# Substitutions in a minibinder against a Nocardia PadR-family regulator

The target was an Acidobacterial-type PadR-family transcriptional regulator from Nocardia, possibly a single domain of it.

Target sequence: MRITPTVASVLREFLEDPSRSRYGFELMKCCEIPSGSLYPILARLERAAWIIGQSESIDPVKEGRPPRKHYRLTETGTVAARAALANFSAHLDKLSARLRLPVTD

Starting binder: ESYKELLKEFRKAIKSSNYREAYRILKQLASIYVAIARKRGGTYSELYKQVGEDDDEEFFRDFFKEIWEEVKQQ

Predicted structure:
Amino acid sequence: MRITPTVASVLREFLEDPSRSRYGFELMKCCEIPSGSLYPILARLERAAWIIGQSESIDPVKEGRPPRKHYRLTETGTVAARAALANFSAHLDKLSARLRLPVTD
Amino acid sequence: ESYKELLKEFRKAIKSSNYREAYRILKQLASIYVAIARKRGGTYSELYKQVGEDDDEEFFRDFFKEIWEEVKQQ
Repeated sequence: MRITPTVASVLREFLEDPSRSRYGFELMKCCEIPSGSLYPILARLERAAWIIGQSESIDPVKEGRPPRKHYRLTETGTVAARAALANFSAHLDKLSARLRLPVTD
Repeated sequence: ESYKELLKEFRKAIKSSNYREAYRILKQLASIYVAIARKRGGTYSELYKQVGEDDDEEFFRDFFKEIWEEVKQQ
């Protein structure tokens, strides 16, 4: 799975508490990204089985709204997300080391 | 000296897991590097050999190709 900086930010938020379910609106807010960026990422993560999505268990009539979908890391997804972020960070560090210029006038 | 300051800020962003900021700074560093390479008459193939030769990752190739084209348009 290809990790972009935006994907990395979403994974970081999940990893803050892997057992916690998150709504899409929370992730948009925490990561400062719009729905058009977030939901394709969530779809990719669901397809990879890194996260699982579930609709709320609410009575829409009593609550006055439809159930919202929330997401959490799977056990496999937690391991994969940690490895992916470590690899992404390593690639950025490696690239930065190759871009160093000598100090000259 | 601004180049050294950018490297400091990059490390700070990585340490704090601010991946979007780290990537933004890395693009700035890469743009400076590519501009120097182009001014000296370098080609994309020569640049990629210098900075990406040790990696098979598509990430490095795509990253430098994008920066090369952006600098070319300036």

Every structure and outcome here was a computed prediction, not a measurement.

## Leu7 to Asn and Tyr19 to Trp

The starting binder was the first template, meaning the best design so far. Its Leu7 lay against the target's Arg100, and its Tyr19, in helix 2, against Ala8, Arg12, Leu85 and Phe88. Changing them to Asn and Trp left the predicted grip about as it was. Asn7 only grazed the target's Ser96, while Trp19 traded Arg12 for Ser89, suggesting room for a larger aromatic.

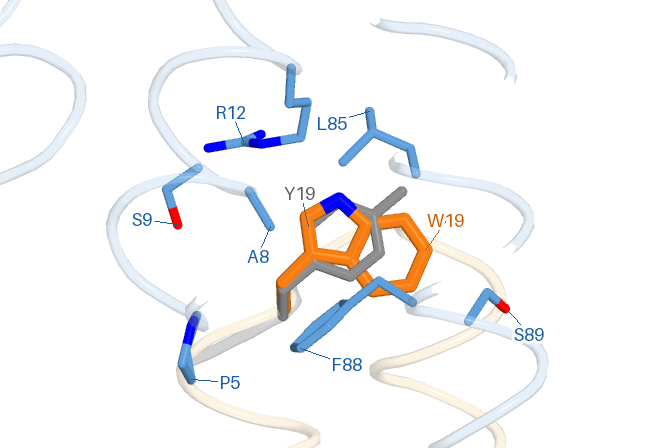
Tyr19 to Trp near the target's Ala8, Arg12, Leu85 and Phe88, with the old side chain gray, the new one orange and target residues blue. The close-ups each come from a single predicted structure, whose polar contacts are dashed; the text counts only contacts that most of the models share.

## Tyr19 to Arg and Phe59 to Ile

This candidate put Arg in place of the same tyrosine, and Ile in place of Phe59, which rested on the target's His91 from helix 4. For predicted binding, the pair was severely detrimental. No reliable bound arrangement emerged. A positive charge in a largely nonpolar patch beside the target's Arg12 was a plausible cause, though neither substitution was tried alone.

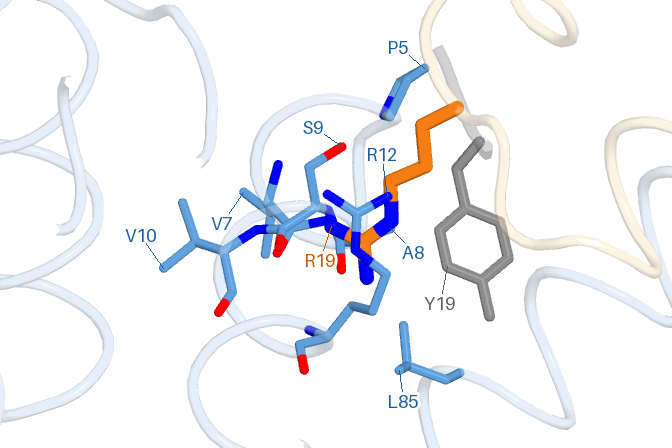
Tyr19 to Arg, laid onto the earlier design's pose, near the target's Ala8, Arg12 and Leu85.

## Arg40 to Lys

The binder's Arg40, in helix 2, made no lasting contact with the target. With Lys swapped in, the candidate was predicted to bind much like the template. The lysine also stayed clear of the target and preserved the charge.

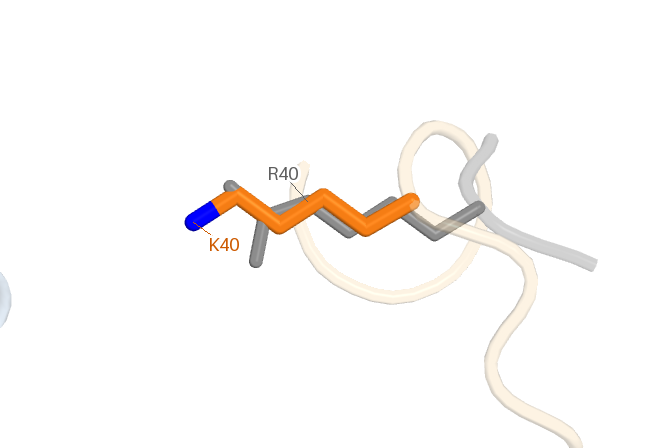
Arg40 to Lys, with no target residue close enough to draw.

## Asp54 to Glu and Asp55 to Asn

In the binder's loop between helices 3 and 4, Asp54 formed a salt bridge with the target's Arg98, while Asp55 had no regular partner. For modelled binding, changing them to Glu and Asn was inconsequential. The longer Glu54 bridged both Lys94 and Arg98 of the target, and Asn55 stayed free. Exposed salt bridges often add little, because water competes for the charges.

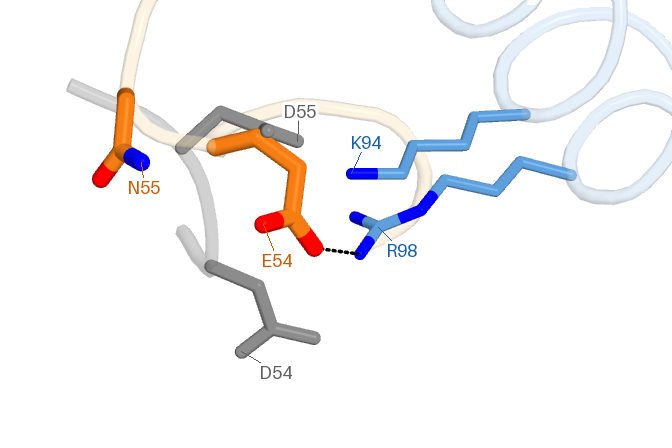
Asp54 to Glu and Asp55 to Asn, with the target's Lys94 and Arg98.

## Phe59 to Leu

Here the binder's Phe59, lying on the target's His91, became Leu. The result was about as tight a predicted binder as the template. Leucine kept the His91 contact, so an aromatic ring appeared unnecessary.

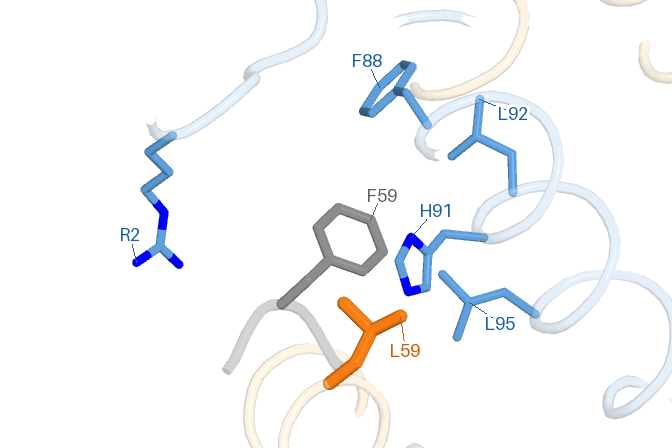
Phe59 to Leu, with the target's Phe88, His91 and Leu95.

## Gly52 to Met

The binder's Gly52, in helix 3, only brushed the target's Arg98. I'd call Met there a big winner for predicted binding, and this candidate became the template. Met52 touched the target's Leu95 and Arg98 lightly, while the binder's Phe10, Arg11 and Ile14 gained contacts along the same target helix. Such light touches hardly explained the gain. Methionine may have steadied helix 3, since it favors a helix far more than glycine does.

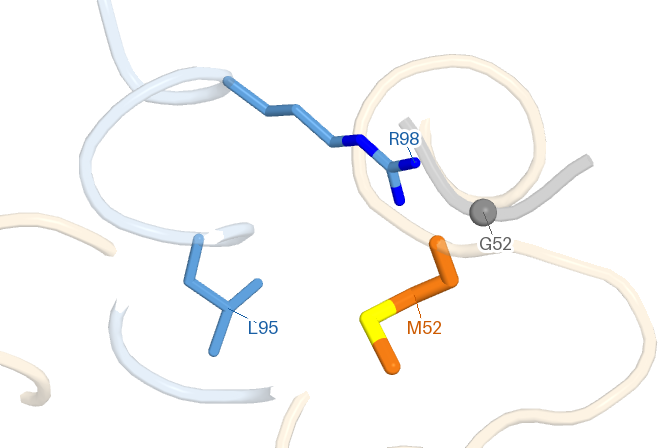
Gly52 to Met, with the target's Leu95 and Arg98.

## Leu26 to Phe and Phe60 to Lys

The binder's Leu26, in helix 2, met the target's Leu95, and Phe60, in helix 4, sat against Phe88, His91, Leu92 and Leu95. Changing them to Phe and Lys loosened the predicted grip. Phe26 additionally reached the target's Leu99, but Lys60 held none of the old contacts. Losing a ring from that hydrophobic surface was the likelier cost, although the pair was not separated.

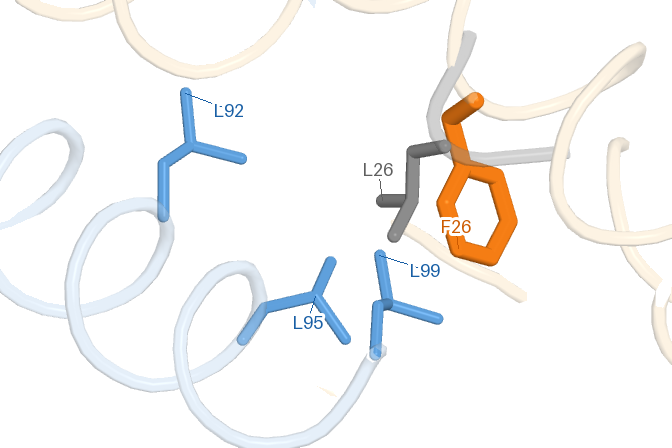
Leu26 to Phe, with the target's Leu92, Leu95 and Leu99.

## Arg20 to Gln

In this template Arg20, in helix 2, skimmed the target's Ser9, Cys31 and Glu32. As far as predicted binding went, Gln was detrimental. It made only glancing contacts with the target's Pro5, Thr6, Ser9, Cys31 and Ile33. Removing a positive charge near Glu32 may have mattered in this setting, but the contacts gave no firm explanation.

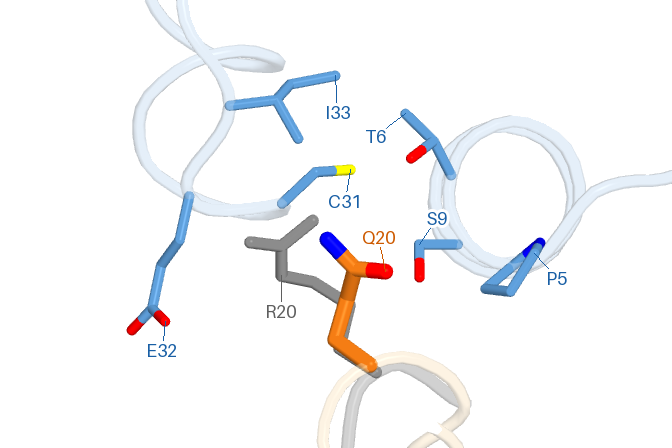
Arg20 to Gln, with the target's Pro5, Ser9, Cys31 and Glu32.

## Arg38 to Ile and Glu57 to Asp

The binder's Arg38, in helix 2, had no steady target partner, while Glu57, in the loop, hydrogen-bonded to the target's Asn87 and leaned on His91. Swapping in Ile and Asp gave a stronger predicted binder, and both were carried forward. Ile38 remained off the interface, and Asp57 hydrogen-bonded to His91. The binder's Arg20 also settled onto the target's Pro5 and Thr6. The shorter acid may have suited the histidine better, but the credit could not be divided.

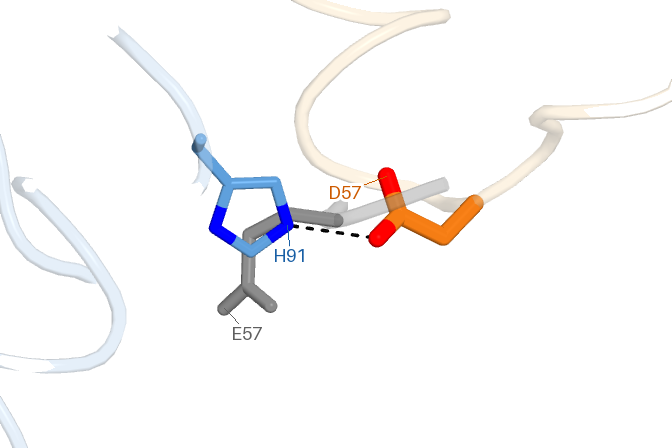
Glu57 to Asp beside the target's His91, with the old binder laid onto the new pose.

## Tyr33 to Trp

Tyr33, in the binder's helix 2, contacted the target's Leu99 and Val103 and hydrogen-bonded to the backbone of Leu101. Replacing it with Trp made little difference to predicted binding. The indole lay against the target's Leu99, Leu101 and Pro102, so broader packing perhaps offset the lost hydrogen bond.

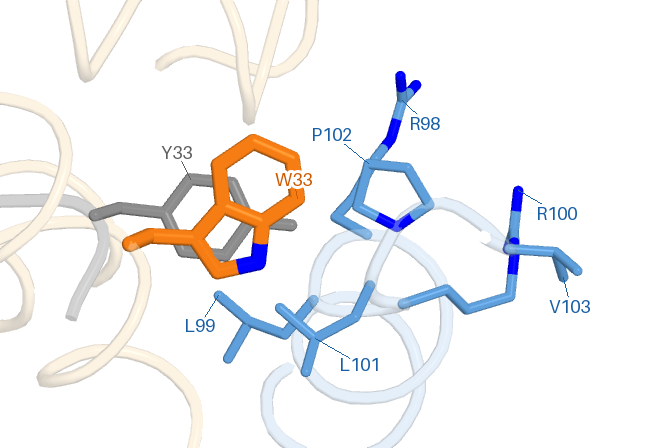
Tyr33 to Trp, with the target's Leu99, Leu101, Pro102 and Val103.

## Asp55 to Ser and Phe60 to Trp

By now the binder's Asp55 formed salt bridges with the target's Lys94 and Arg98, and Phe60 lay on His91, Lys94 and Leu95. With Ser and Trp in their places, the candidate was a looser predicted binder than the template. Ser55 lost both bridges, while Trp60 covered the target's Phe88, His91, Leu92 and Leu95. Either the missing charge or the bulkier ring could have been responsible.

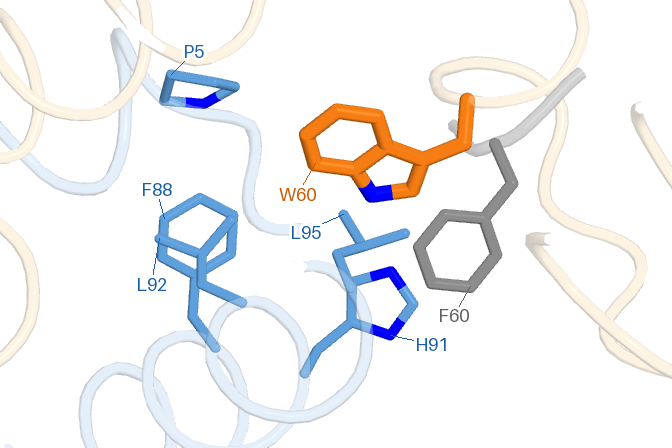
Phe60 to Trp near the target's Phe88, His91, Leu92 and Leu95, with the old binder laid onto the new pose.

## Val51 to Gln

The binder's Val51, in helix 3, nestled against the target's Arg98. I'd call Gln there a heavy loser for predicted binding. It hydrogen-bonded to Arg98 through its backbone, but the packing was gone, as were the contacts of the binder's Met52 with Arg98 and Asp55 with Lys94. A compact nonpolar side chain probably helped seat this whole stretch.

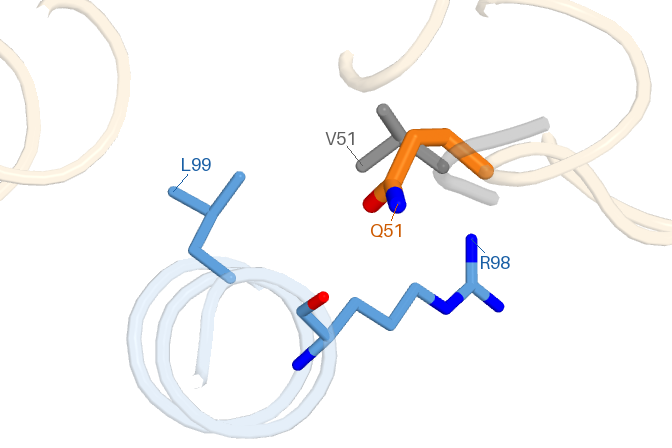
Val51 to Gln, with the target's Arg98 and Leu99.

## Ser17 to Leu and Arg20 to Gln

Ser17, in the binder's first loop, touched the target's Arg12 and bonded to it through its own backbone. Arg20 now lay on the target's Pro5 and Thr6 and hydrogen-bonded to the backbone of Cys31 and Glu32. Changing them to Leu and Gln tightened the predicted grip, making this the template.

Leu17 kept both interactions with Arg12, and Gln20 packed against Pro5 and hydrogen-bonded to the target's Ser9. Since Gln20 alone had hurt an earlier template, leucine covering the aliphatic stem of Arg12 was a tempting explanation. However, Leu17 was never tried alone, and the changed background may have favored Gln20.

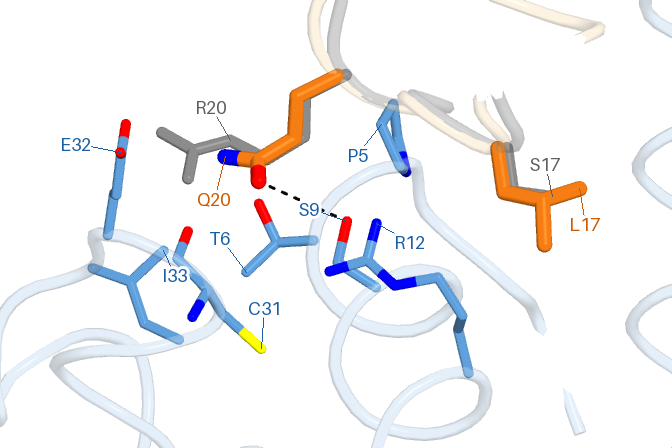
Ser17 to Leu and Arg20 to Gln, with the target's Pro5, Ser9 and Arg12.

## Leu7 to Tyr and Tyr19 to Phe

The binder's Leu7, in helix 1, now just grazed the target's Ser96, and Tyr19 still met Ala8, Arg12, Leu85 and Phe88. For predicted binding, changing them to Tyr and Phe was strongly detrimental. Tyr7 packed against Ser96, while Phe19 lost Arg12. This candidate could not show which substitution was responsible.

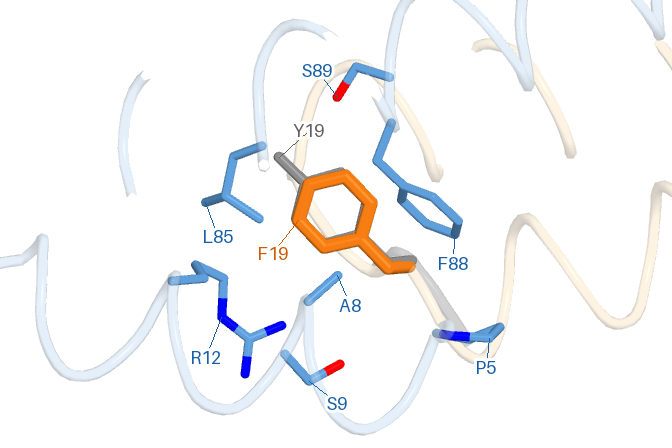
Tyr19 to Phe, with the target's Ala8, Arg12, Leu85 and Phe88.

## Tyr19 to Phe

This candidate removed only the hydroxyl of Tyr19, in that same patch. With Phe swapped in, it was a far weaker predicted binder, enough to account for the preceding result. The target's Arg12 again slipped out of contact. Yet Trp19 had also lost Arg12 without apparent cost, albeit in another background. Perhaps the site needed an aromatic with more reach or a polar group, which Tyr and Trp both offered.

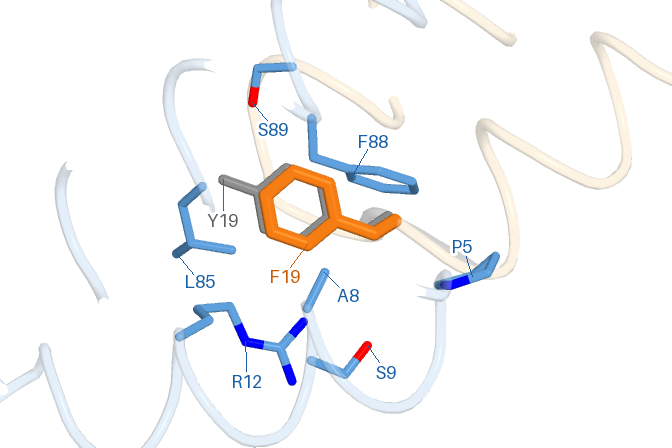
Tyr19 to Phe alone, with the target's Ala8, Ser9, Arg12 and Phe88.

## Leu7 to Tyr and Ile67 to Ala

Tyr again replaced Leu7, which skimmed the target's Ser96, and Ala replaced Ile67, a helix 4 residue with no steady target contact. The pair was very harmful to modelled binding. Tyr7 packed against the target's Ser96 and Arg100 and hydrogen-bonded to the latter, so its contacts did not explain the drop. Ala67 may have left a cavity in the binder's core, though that was not isolated.

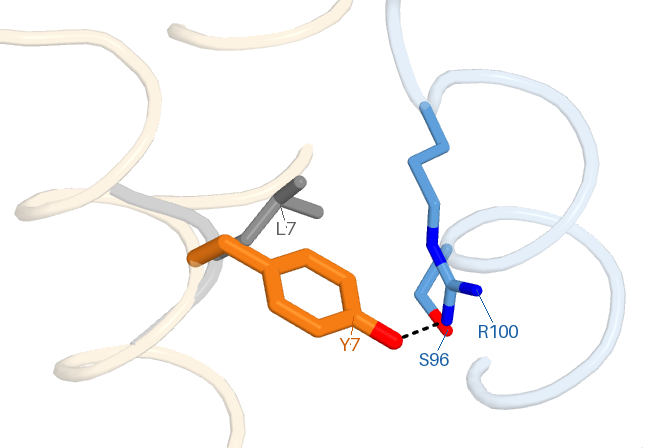
Leu7 to Tyr, with the target's Ser96 and Arg100.

## Tyr3 to Met and Met52 to Trp

Tyr3, in the binder's helix 1, lay along the target's Leu99, Arg100 and Leu101 and hydrogen-bonded to the Leu99 backbone. Met52 rested on the target's Lys94 and Arg98, with a backbone bond to Arg98. With Met3 and Trp52, the candidate was a much looser predicted binder than the template. Met3 scarcely reached Leu99, and Trp52 met only the target's Leu95. Two anchors were weakened together, and either loss might have sufficed.

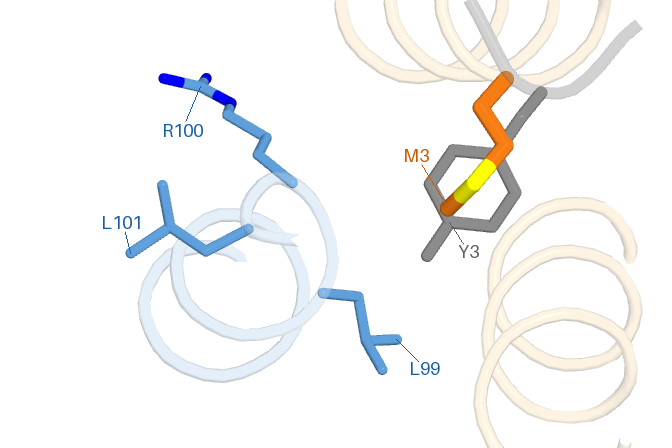
Tyr3 to Met, with the target's Leu99, Arg100 and Leu101.

## Asp57 to Ser and Phe64 to Ile

The binder's Asp57 touched and hydrogen-bonded to the target's His91, and Phe64, in helix 4, spanned Leu95 and Leu99. I'd call the change to Ser and Ile a loser for predicted binding. Ser57 still touched His91 but lost the bond, and Ile64 merely brushed Leu95. Both side chains were probably too short, though their effects were not separated.

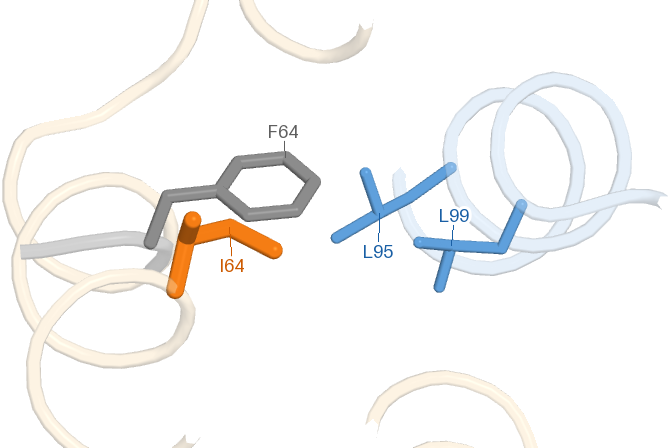
Phe64 to Ile, with the target's Leu95 and Leu99.

## The best design and what the predictions favored

The best design carried Gly52 to Met, Arg38 to Ile, Glu57 to Asp, Ser17 to Leu and Arg20 to Gln. It was predicted to bind far better than the starting binder, with a confidently modelled interface.

Final binder: ESYKELLKEFRKAIKSLNYQEAYRILKQLASIYVAIAIKRGGTYSELYKQVMEDDDDEFFRDFFKEIWEEVKQQ

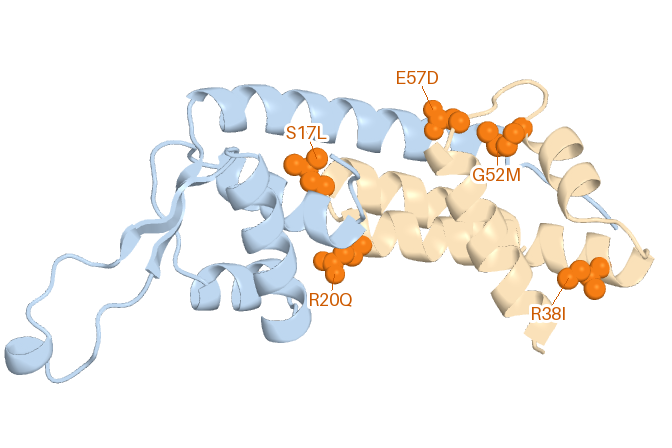
The final complex, with the target pale blue, the binder pale orange and side chains that differ from the start as orange spheres.

The predictions favored a hydrophobic cradle for the target's Leu92, Leu95 and Leu99, built from the binder's Phe10, Ile14, Leu26, Leu29, Ala30, Phe60, Phe63 and Phe64. At one end, Tyr3 and Tyr33 bonded to the target's backbone, with Trp an acceptable alternative at 33. At the other, position 19 suited Tyr, or apparently Trp, alongside Leu17 and Gln20. The target's Lys94 and Arg98 were best met by a compact nonpolar residue at 51, Met at 52 and nearby loop acids, and its His91 by Asp57 and either Phe or Leu at 59.

The clearest things to avoid were Phe at binder position 19, Gln at 51 and Gly at 52. Paired substitutions also cautioned, less firmly, against charge at 19 or 60, extra bulk at 52 or 60, and smaller side chains at 3, 55, 57, 64 or 67.